The target was an RNA-binding S4 domain-containing protein from Kineococcus, possibly a single domain of it.

Target sequence: MEPEVEPEVVEVTGVVRLGQFLKLAGAVETGGQAREALLAGDVTVNEEVEERRGRQLSDGDLVELGGGAWTVHVMG

Starting nanobody, numbered sequentially rather than by an antibody scheme: QVQLVESGGGLVQPGGRLRLSCAASGFTFRLYNMQWYRQSPGTERELVAAINLSGKRTDYGDSVKGRFTISRDNAKTTVYLEMNSLKPEDTATYYCSALKRLLQYWGRGTQVTVSS

The two are predicted to dock like this:
């Protein structure tokens, strides 16, 4: 078990896709940046590389990009 | 425990080639960006090459671009540096590095000497 910075919890409502989530979480500033990061293989969901910006996220999913990590919390 | 063990260094003539390997253990290799750095006595350590998690994105220092190629094999938990057209200026200790978020690990280095 490695020491890690605790992921930031990001609250969402309804269906959120990975590309939208990266912008919402502040991991990228634009949809273009999200697309570039995903196609390069820089993003993981639950410790697996994900290249599809349309990947639907579920409550508890762990998203990582570069120096940041975020946990999806689906409200309601 | 984390280990990064470099190998493949040695003495080579100008214009020659070498292949460096860095065997990794003690951490989840596929989740780390990997880099090669080098340092000569009296100088700052400099980035030589970097490769992301998937292997699709690579970067190189200007002085090695076109001559060096970084690659990785996640199944063997190993990163490589193929060095071609070697020059005396490439003489240095070469270090493997692994980076995930704020965590960075370093190897002990392997010596590359390019000399007539």
């Amino acid at each position: 078990m490695e020491p890690e910075v605790e992921p930031e919890v990001v609250e969402v409502t309804g269906v959120v896709r990975l590309g939208q989530f990266l912008k919402l979480a502040g991991a990228v500033e634009t949809g273009g940046q999200a697309r570039e990061a995903l196609l390069a293989g820089d993003v993981t969901v639950n410790e697996e590389v994900e290249e599809r910006r349309g990947r639907q996220l579920s409550d508890g999913d762990l998203v990582e990009l570069g120096g940041g990590a975020w946990t999806v919390h689906v409200m309601g | 425990q984390v280990q990064l063990v470099e190998s493949g260094g040695g003495l080579v003539q100008p214009g020659g080639r070498l292949r460096l390997s860095c065997a990794a253990s003690g951490f989840t290799f596929r989740l780390y960006n990997m880099q090669w750095y080098r340092q000569s006595p009296g100088t700052e350590r400099e980035l030589v090459a970097a490769i992301n998690l998937s292997g699709k994105r690579t970067d190189y220092g200007d002085s090695v671009k076109g001559r060096f190629t970084i690659s990785r094999d996640n199944a063997k938990t190993t990163v490589y540096l193929e060095m071609n057209s070697l020059k005396p200026e490439d003489t240095a200790t070469y270090y493997c590095s692994a980076l995930k978020r704020l965590l960075q690990y370093w190897g002990r280095g392997t010596q590359v000497t390019v000399s007539s």

All structures and binding outcomes here were computed, and none was measured in the lab.

The first step changed the binder's serine 54 to alanine, in CDR2, and the prediction was an improvement on the starting design. Ser54 had hydrogen-bonded to the backbone of target Ala40, whereas Ala54 rested against target Gly41. Nearby, binder Lys56 gained a hydrogen bond to the backbone of target Leu39. A methyl group can sit close against glycine, and that fit, with the new bond, probably outweighed the loss of the hydroxyl. Ala54 was carried forward.

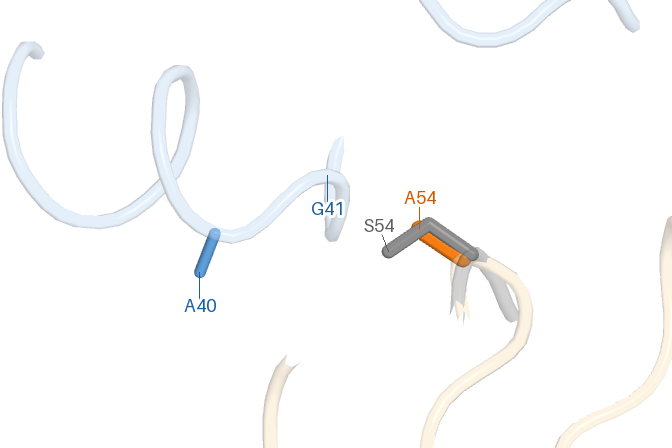
Serine 54 to alanine beside target Ala40 and Gly41, with the old side chain in gray, the new one in orange and target residues in blue. Each close-up shows one of several predicted models, with close polar atoms joined by dashes; the discussion ignores those that don't recur across predictions.

The next step changed leucine 53 to tyrosine in CDR2, with leucine 103 to phenylalanine and tyrosine 105 to glutamine in CDR3. The computed verdict was a much poorer binder than the best design so far. Leu53 had lain against target Asp42 and Val49, Leu103 had grazed target Glu2, and Tyr105 had made no lasting contact. The variant could not be placed reliably, so crowding by the new rings was only a guess.

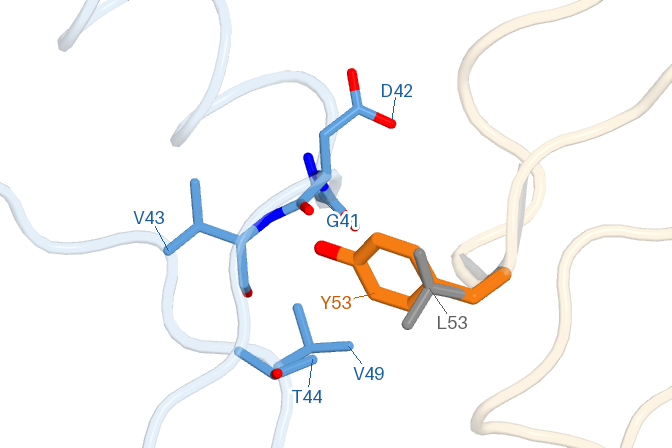
Leucine 53 to tyrosine, overlaid on the earlier pose, near target Asp42, Thr44 and Val49.

A variant changing arginine 30 to lysine, arginine 101 to lysine and tyrosine 105 to isoleucine was expected, if tested, to fall far behind the best design so far. In CDR1, Arg30 had bonded to the backbone of target Glu47 and paired with target Glu48. In CDR3, Arg101 had bonded to the target's Val5 backbone and lain across its Gly67 and Ala69. No dependable pose emerged. Both lysines preserved the charge, which suggested that charge alone was not enough, though no single change could be blamed.

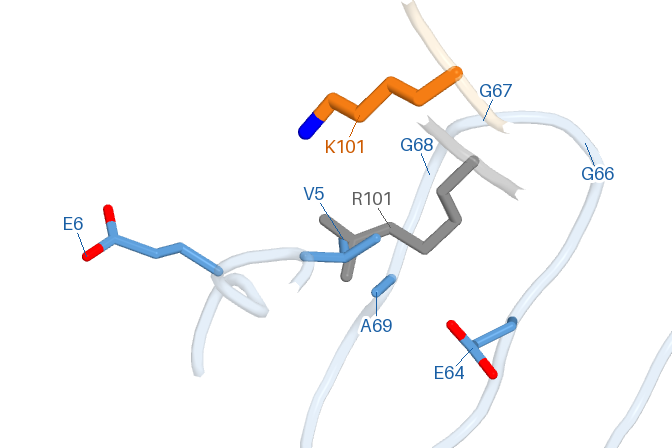
Arginine 101 to lysine among target Val5, Glu64, Gly67 and Ala69.

Once alanine 54 was changed to proline and lysine 56 to threonine, both in CDR2, the modelled interaction weakened sharply and the binder's position became uncertain. Ala54 had touched target Gly41, while Lys56 had bonded to the target's Leu39 backbone, leaned on its Ala40 and formed a salt bridge with its Glu51. Threonine is short and uncharged, so it could not supply that bridge, and proline may also have distorted the loop.

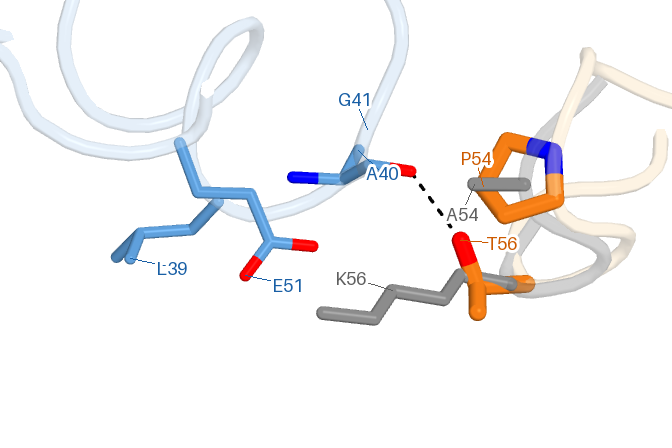
Lysine 56 to threonine and alanine 54 to proline near target Leu39, Ala40, Gly41 and Glu51.

Changing leucine 31 to isoleucine, arginine 101 to serine and leucine 103 to phenylalanine was predicted to be a large setback. In CDR1, Ile31 lay against target Glu47 as leucine had. Ser101 hydrogen-bonded to target Glu64 but gave up the arginine's contacts with target Val5, Gly67 and Ala69. Phe103 settled against target Pro3 and Glu4, where leucine had only brushed Glu2. The losses at 101 may have outweighed that gain, but the changes were not separated.

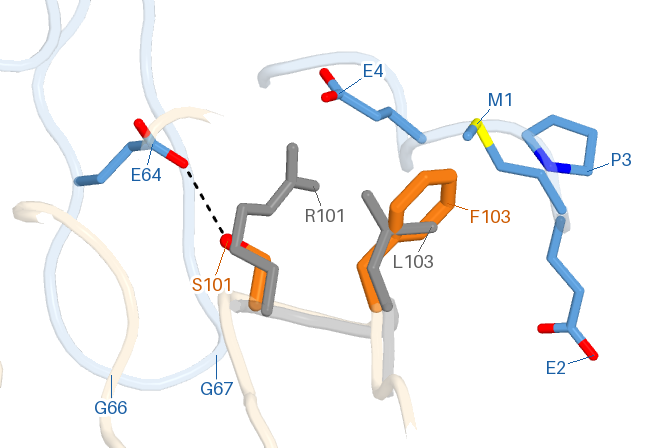
Arginine 101 to serine and leucine 103 to phenylalanine with target Pro3, Glu4, Glu64 and Gly67.

With leucine 31 changed to threonine and arginine 101 to isoleucine, the nanobody was predicted to bind far less tightly than the best design so far. There was no trustworthy pose to inspect. Threonine offered less nonpolar surface to target Glu47, and an isoleucine side chain could not repeat the arginine's hydrogen bond to target Val5. Either might have mattered.

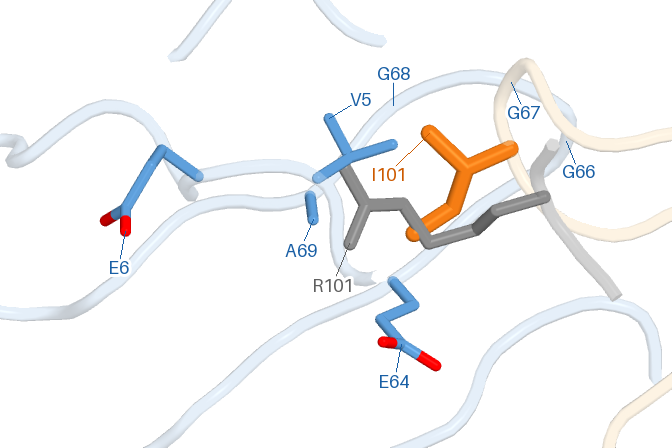
Arginine 101 to isoleucine near target Val5, Glu64 and Gly66 through Ala69.

The following step changed leucine 31 to proline and leucine 53 to aspartate, a steep regression in predicted binding that left the pose unresolved. The leucines had covered target Glu47, Asp42 and Val49. Aspartate would have put a negative charge beside target Asp42, and proline could have bent CDR1 away from its contacts. The best design so far still carried only the Ala54 change.

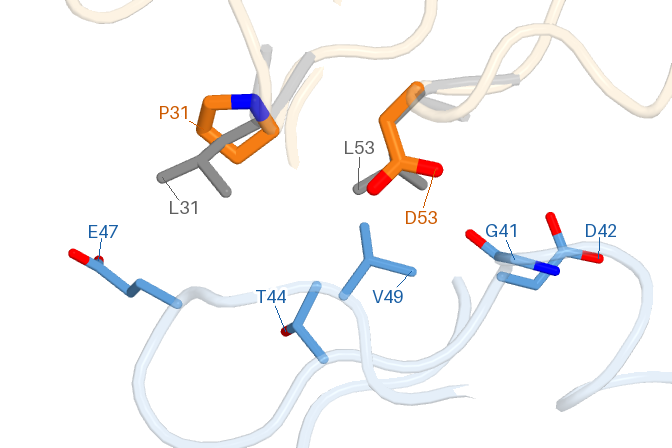
Leucine 53 to aspartate and leucine 31 to proline, overlaid on the earlier pose, near target Asp42, Glu47 and Val49.

For lysine 100 to arginine with tyrosine 105 to methionine, both in CDR3, the computed verdict was an improved binder. Lys100 had formed a salt bridge with target Glu64, and Arg100 kept it while also reaching target Glu2 and Glu47. Binder Phe27 came to rest on target Glu2, although binder Leu53 lost target Val49 and binder Arg101 lost target Gly67. Met105, like the tyrosine, made no consistent contact. The likelier cause was therefore arginine's broad guanidinium group, which can engage several carboxylates at once, but it was not tried alone. Both changes were kept.

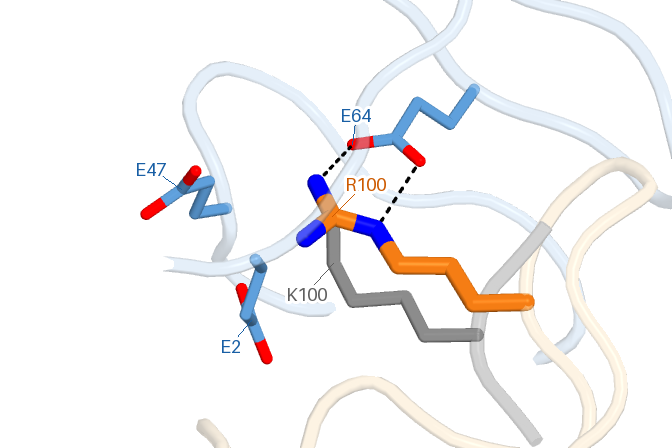
Lysine 100 to arginine among target Glu2, Glu47 and Glu64.

A variant changing leucine 53 to isoleucine, arginine 101 to valine and leucine 103 to valine was expected to come out ahead of the best design so far. Position 53 moved its contact from target Asp42 to Val49, a more natural partner for a hydrocarbon. Arg101 had by then been bonding to the target's Val5 backbone, pairing with its Glu64 and touching its Ala69. Val101 instead nestled against target Val5, Gly67 and Gly68, and binder Arg100 also gained contact with Val5. Val103 stayed on target Pro3, where the leucine had come to lie. Closer nonpolar packing plausibly repaid the lost polar bonds, and all three changes were carried forward.

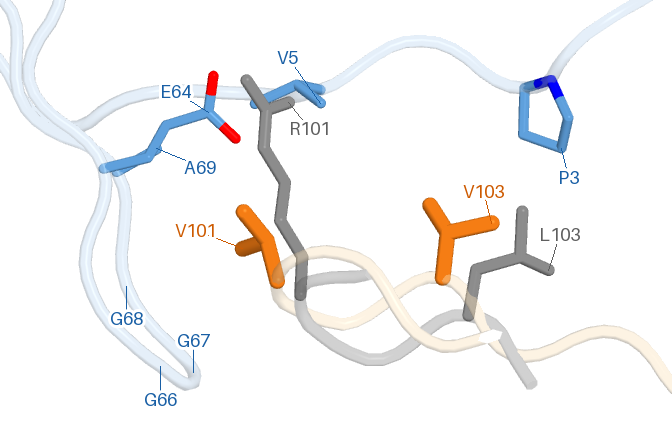
Arginine 101 to valine and leucine 103 to valine with target Pro3, Val5, Gly67 and Gly68.

Once lysine 56 was changed to arginine and leucine 102 to lysine, the modelled interaction strengthened. Arg56 made the same contacts as lysine with target Leu39, Ala40 and Glu51, and in CDR3 Lys102 only skimmed target Gly67, as leucine had. The contacts did not explain the gain, although added positive charge may have suited so acidic a target. Both changes joined the best design so far.

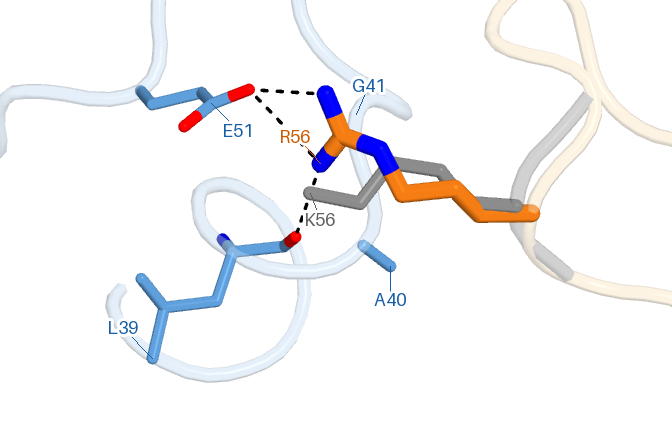
Lysine 56 to arginine beside target Leu39, Ala40 and Glu51.

Changing arginine 100 to lysine and valine 101 to arginine was predicted to be a major setback. Lys100 held target Glu64 but not Glu2, Glu47 or Val5. Val101 had been fitting against target Val5, Glu64 and Gly67 through Ala69. Arg101 bonded to Val5 and Glu64 and touched Ala69, but left the glycines uncovered. The variant was more positive overall, so the placement of charge seemed to matter more than its amount.

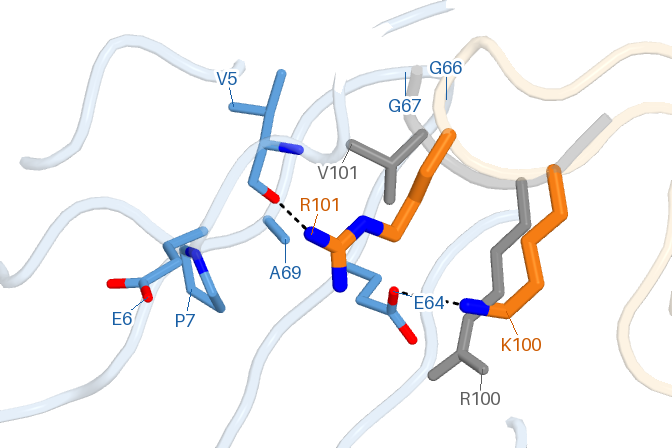
Valine 101 to arginine and arginine 100 to lysine near target Val5, Glu64, Gly67 and Ala69.

With threonine 28 changed to valine, isoleucine 53 to histidine and arginine 56 to aspartate, the nanobody was predicted to bind much less tightly, and no credible pose was found. In CDR1, Thr28 had hydrogen-bonded to target Glu2 through both backbone and side chain, and valine lacks the hydroxyl. Histidine would have set a polar ring against target Val49, and aspartate would have faced target Glu51 with a like charge. Each was a plausible cost.

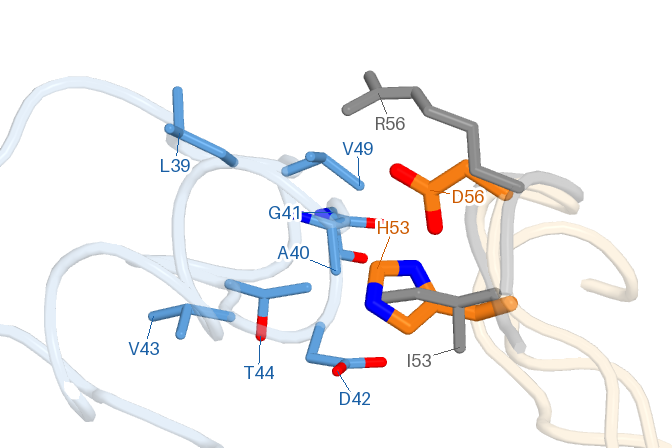
Isoleucine 53 to histidine and arginine 56 to aspartate, overlaid on the earlier pose, near target Leu39, Ala40, Asp42 and Val49.

Another step changed leucine 31 to serine and isoleucine 53 to threonine, and the prediction was a large regression from the best design so far. The old side chains had lain against target Glu47 and Val49, respectively. The new ones could not be located with confidence, but being smaller and more polar, they probably covered that patch poorly.

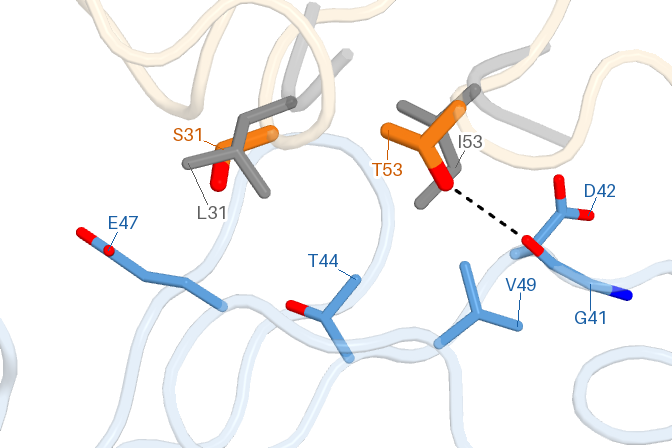
Isoleucine 53 to threonine and leucine 31 to serine near target Thr44, Glu47 and Val49.

For alanine 54 to serine, arginine 57 to glutamate and valine 103 to serine, the computed verdict was a badly impaired binder in a shifted pose. In CDR2, Arg57 had formed a salt bridge with target Asp42, whereas Glu57 merely brushed target Met1. The serines made no stable contacts in place of those with target Gly41 and Pro3. Elsewhere, the binder's Tyr32, Arg56 and Val101 lost their holds on target Glu2, Leu39 and Val5, respectively. Repulsion from Asp42 may have driven the shift, since Ser54 had been compatible with the starting pose.

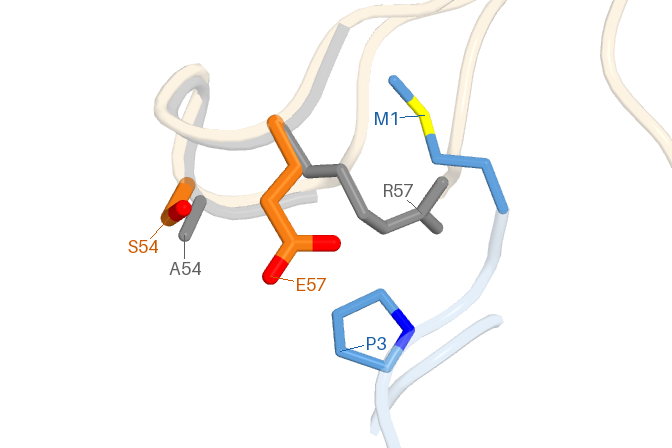
Arginine 57 to glutamate and alanine 54 to serine, with the old binder overlaid on the new pose, and target Met1 and Pro3.

A variant changing isoleucine 53 to leucine and valine 101 to arginine was expected to finish behind the best design so far. Leu53 touched target Asp42 instead of Val49. Arg101 paired with target Glu64 and lay against Ala69, but lacked the valine's contacts with target Val5, Gly67 and Gly68. Binder Arg100 also lost Val5, while binder Lys102 settled onto Gly67. The loss was milder than when Arg101 came with Lys100, which was consistent with Arg100 being important.

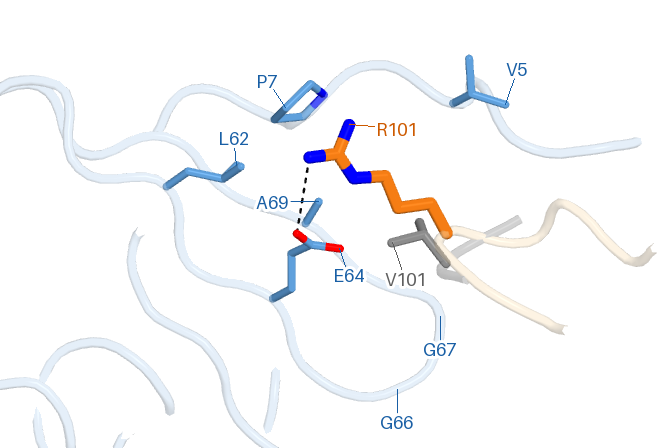
Valine 101 to arginine among target Val5, Glu64, Gly67 and Ala69.

Once arginine 56 was changed to lysine and arginine 57 to isoleucine, the modelled interaction weakened. Lys56 preserved the contacts with target Leu39, Ala40 and Glu51. Ile57 leaned on target Ala40 but could not replace the salt bridge to target Asp42. That missing bridge was the most visible explanation, though a cost from lysine could not be excluded.

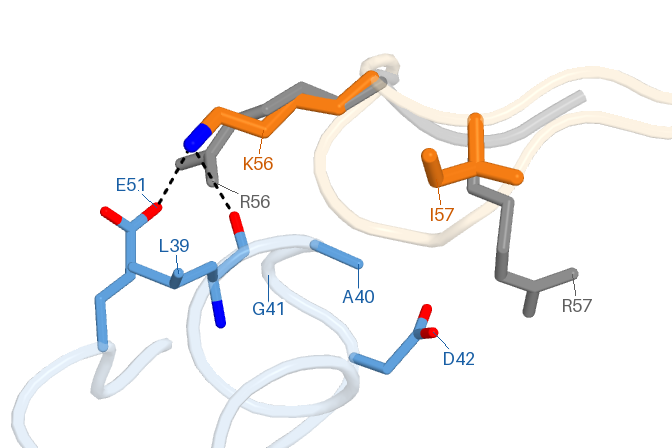
Arginine 56 to lysine and arginine 57 to isoleucine near target Leu39, Ala40, Asp42 and Glu51.

Changing phenylalanine 27 to histidine, alone in CDR1, was predicted to be a severe setback. Phe27 had rested against target Glu2, while His27 found no steady partner, and the hydrogen bonds from binder Thr28 and Tyr32 to Glu2 disappeared too. The phenyl ring seemed to have supported its neighbours, perhaps by shaping CDR1 or by holding the target's N-terminal segment in place.

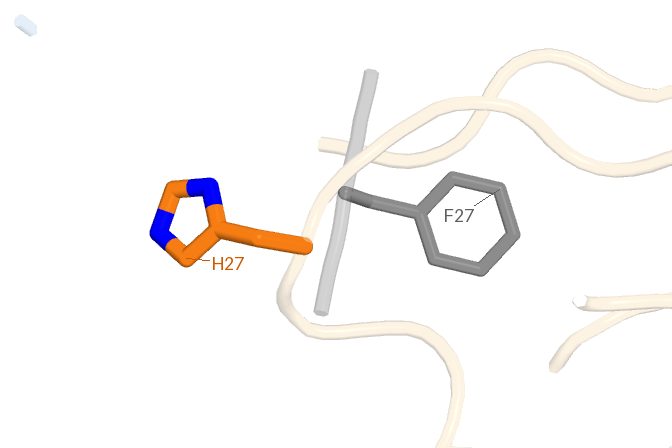
Phenylalanine 27 to histidine, with the old binder overlaid on the new pose and no target residue near enough to draw.

With isoleucine 53 changed to valine and arginine 100 to serine, the nanobody was predicted to bind far less tightly and had no reliable pose. Valine shortened the side chain that had met target Val49. Serine had neither the reach nor the charge to bridge target Glu2, Glu47 and Glu64, which was probably the greater loss, although the two were not separated.

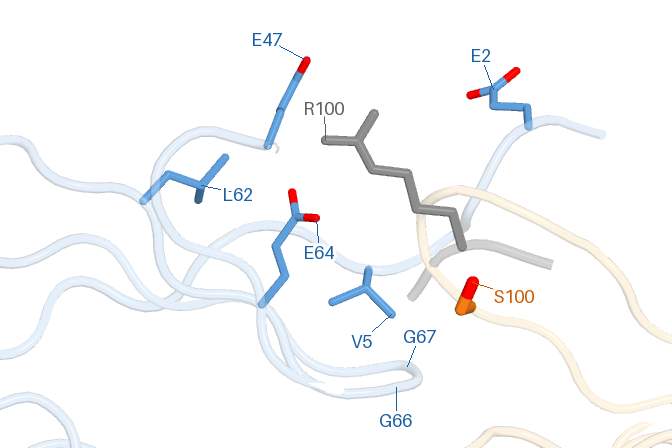
Arginine 100 to serine among target Glu2, Val5, Glu47 and Glu64.

The best design overall carried Ile53, Ala54, Arg56, Arg100, Val101, Lys102, Val103 and Met105. It was predicted to bind far better than the starting nanobody, and its interface was modelled with confidence.

Final sequence: QVQLVESGGGLVQPGGRLRLSCAASGFTFRLYNMQWYRQSPGTERELVAAINIAGRRTDYGDSVKGRFTISRDNAKTTVYLEMNSLKPEDTATYYCSALRVKVQMWGRGTQVTVSS

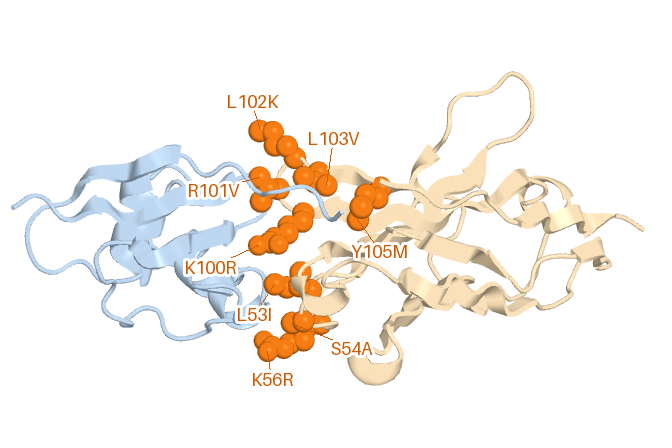
The whole final complex, with the target in pale blue, the binder in pale orange and the side chains that differ from the start as orange spheres.

The predictions favored a binder that met this acidic target with well-placed arginines. Binder Arg100 gathered target Glu2, Glu47 and Glu64, while binder Arg30, Arg56 and Arg57 paired with target Glu48, Glu51 and Asp42, respectively. Binder Phe27, Thr28 and Tyr32 held target Glu2 through a nonpolar ring and hydrogen bonds, and binder Asn52, never varied, bonded to target Ala40 and Asp42. Between these, compact nonpolar side chains were favored: Leu31 on target Glu47, Ile53 on target Val49, Ala54 on target Gly41, Val101 against the target's Val5 and glycine-rich loop, and Val103 on target Pro3. Binder positions 102 and 105 offered little direct contact.

The predictions disfavored histidine at binder position 27, along with variants that put acidic residues in CDR2, proline at 31 or 54, polar residues at 31 or 53, or lysine or serine in place of Arg100. Only the preferences for Ala54 and Phe27 rested on single changes, and the rest were inferred from combined changes or modelled contacts.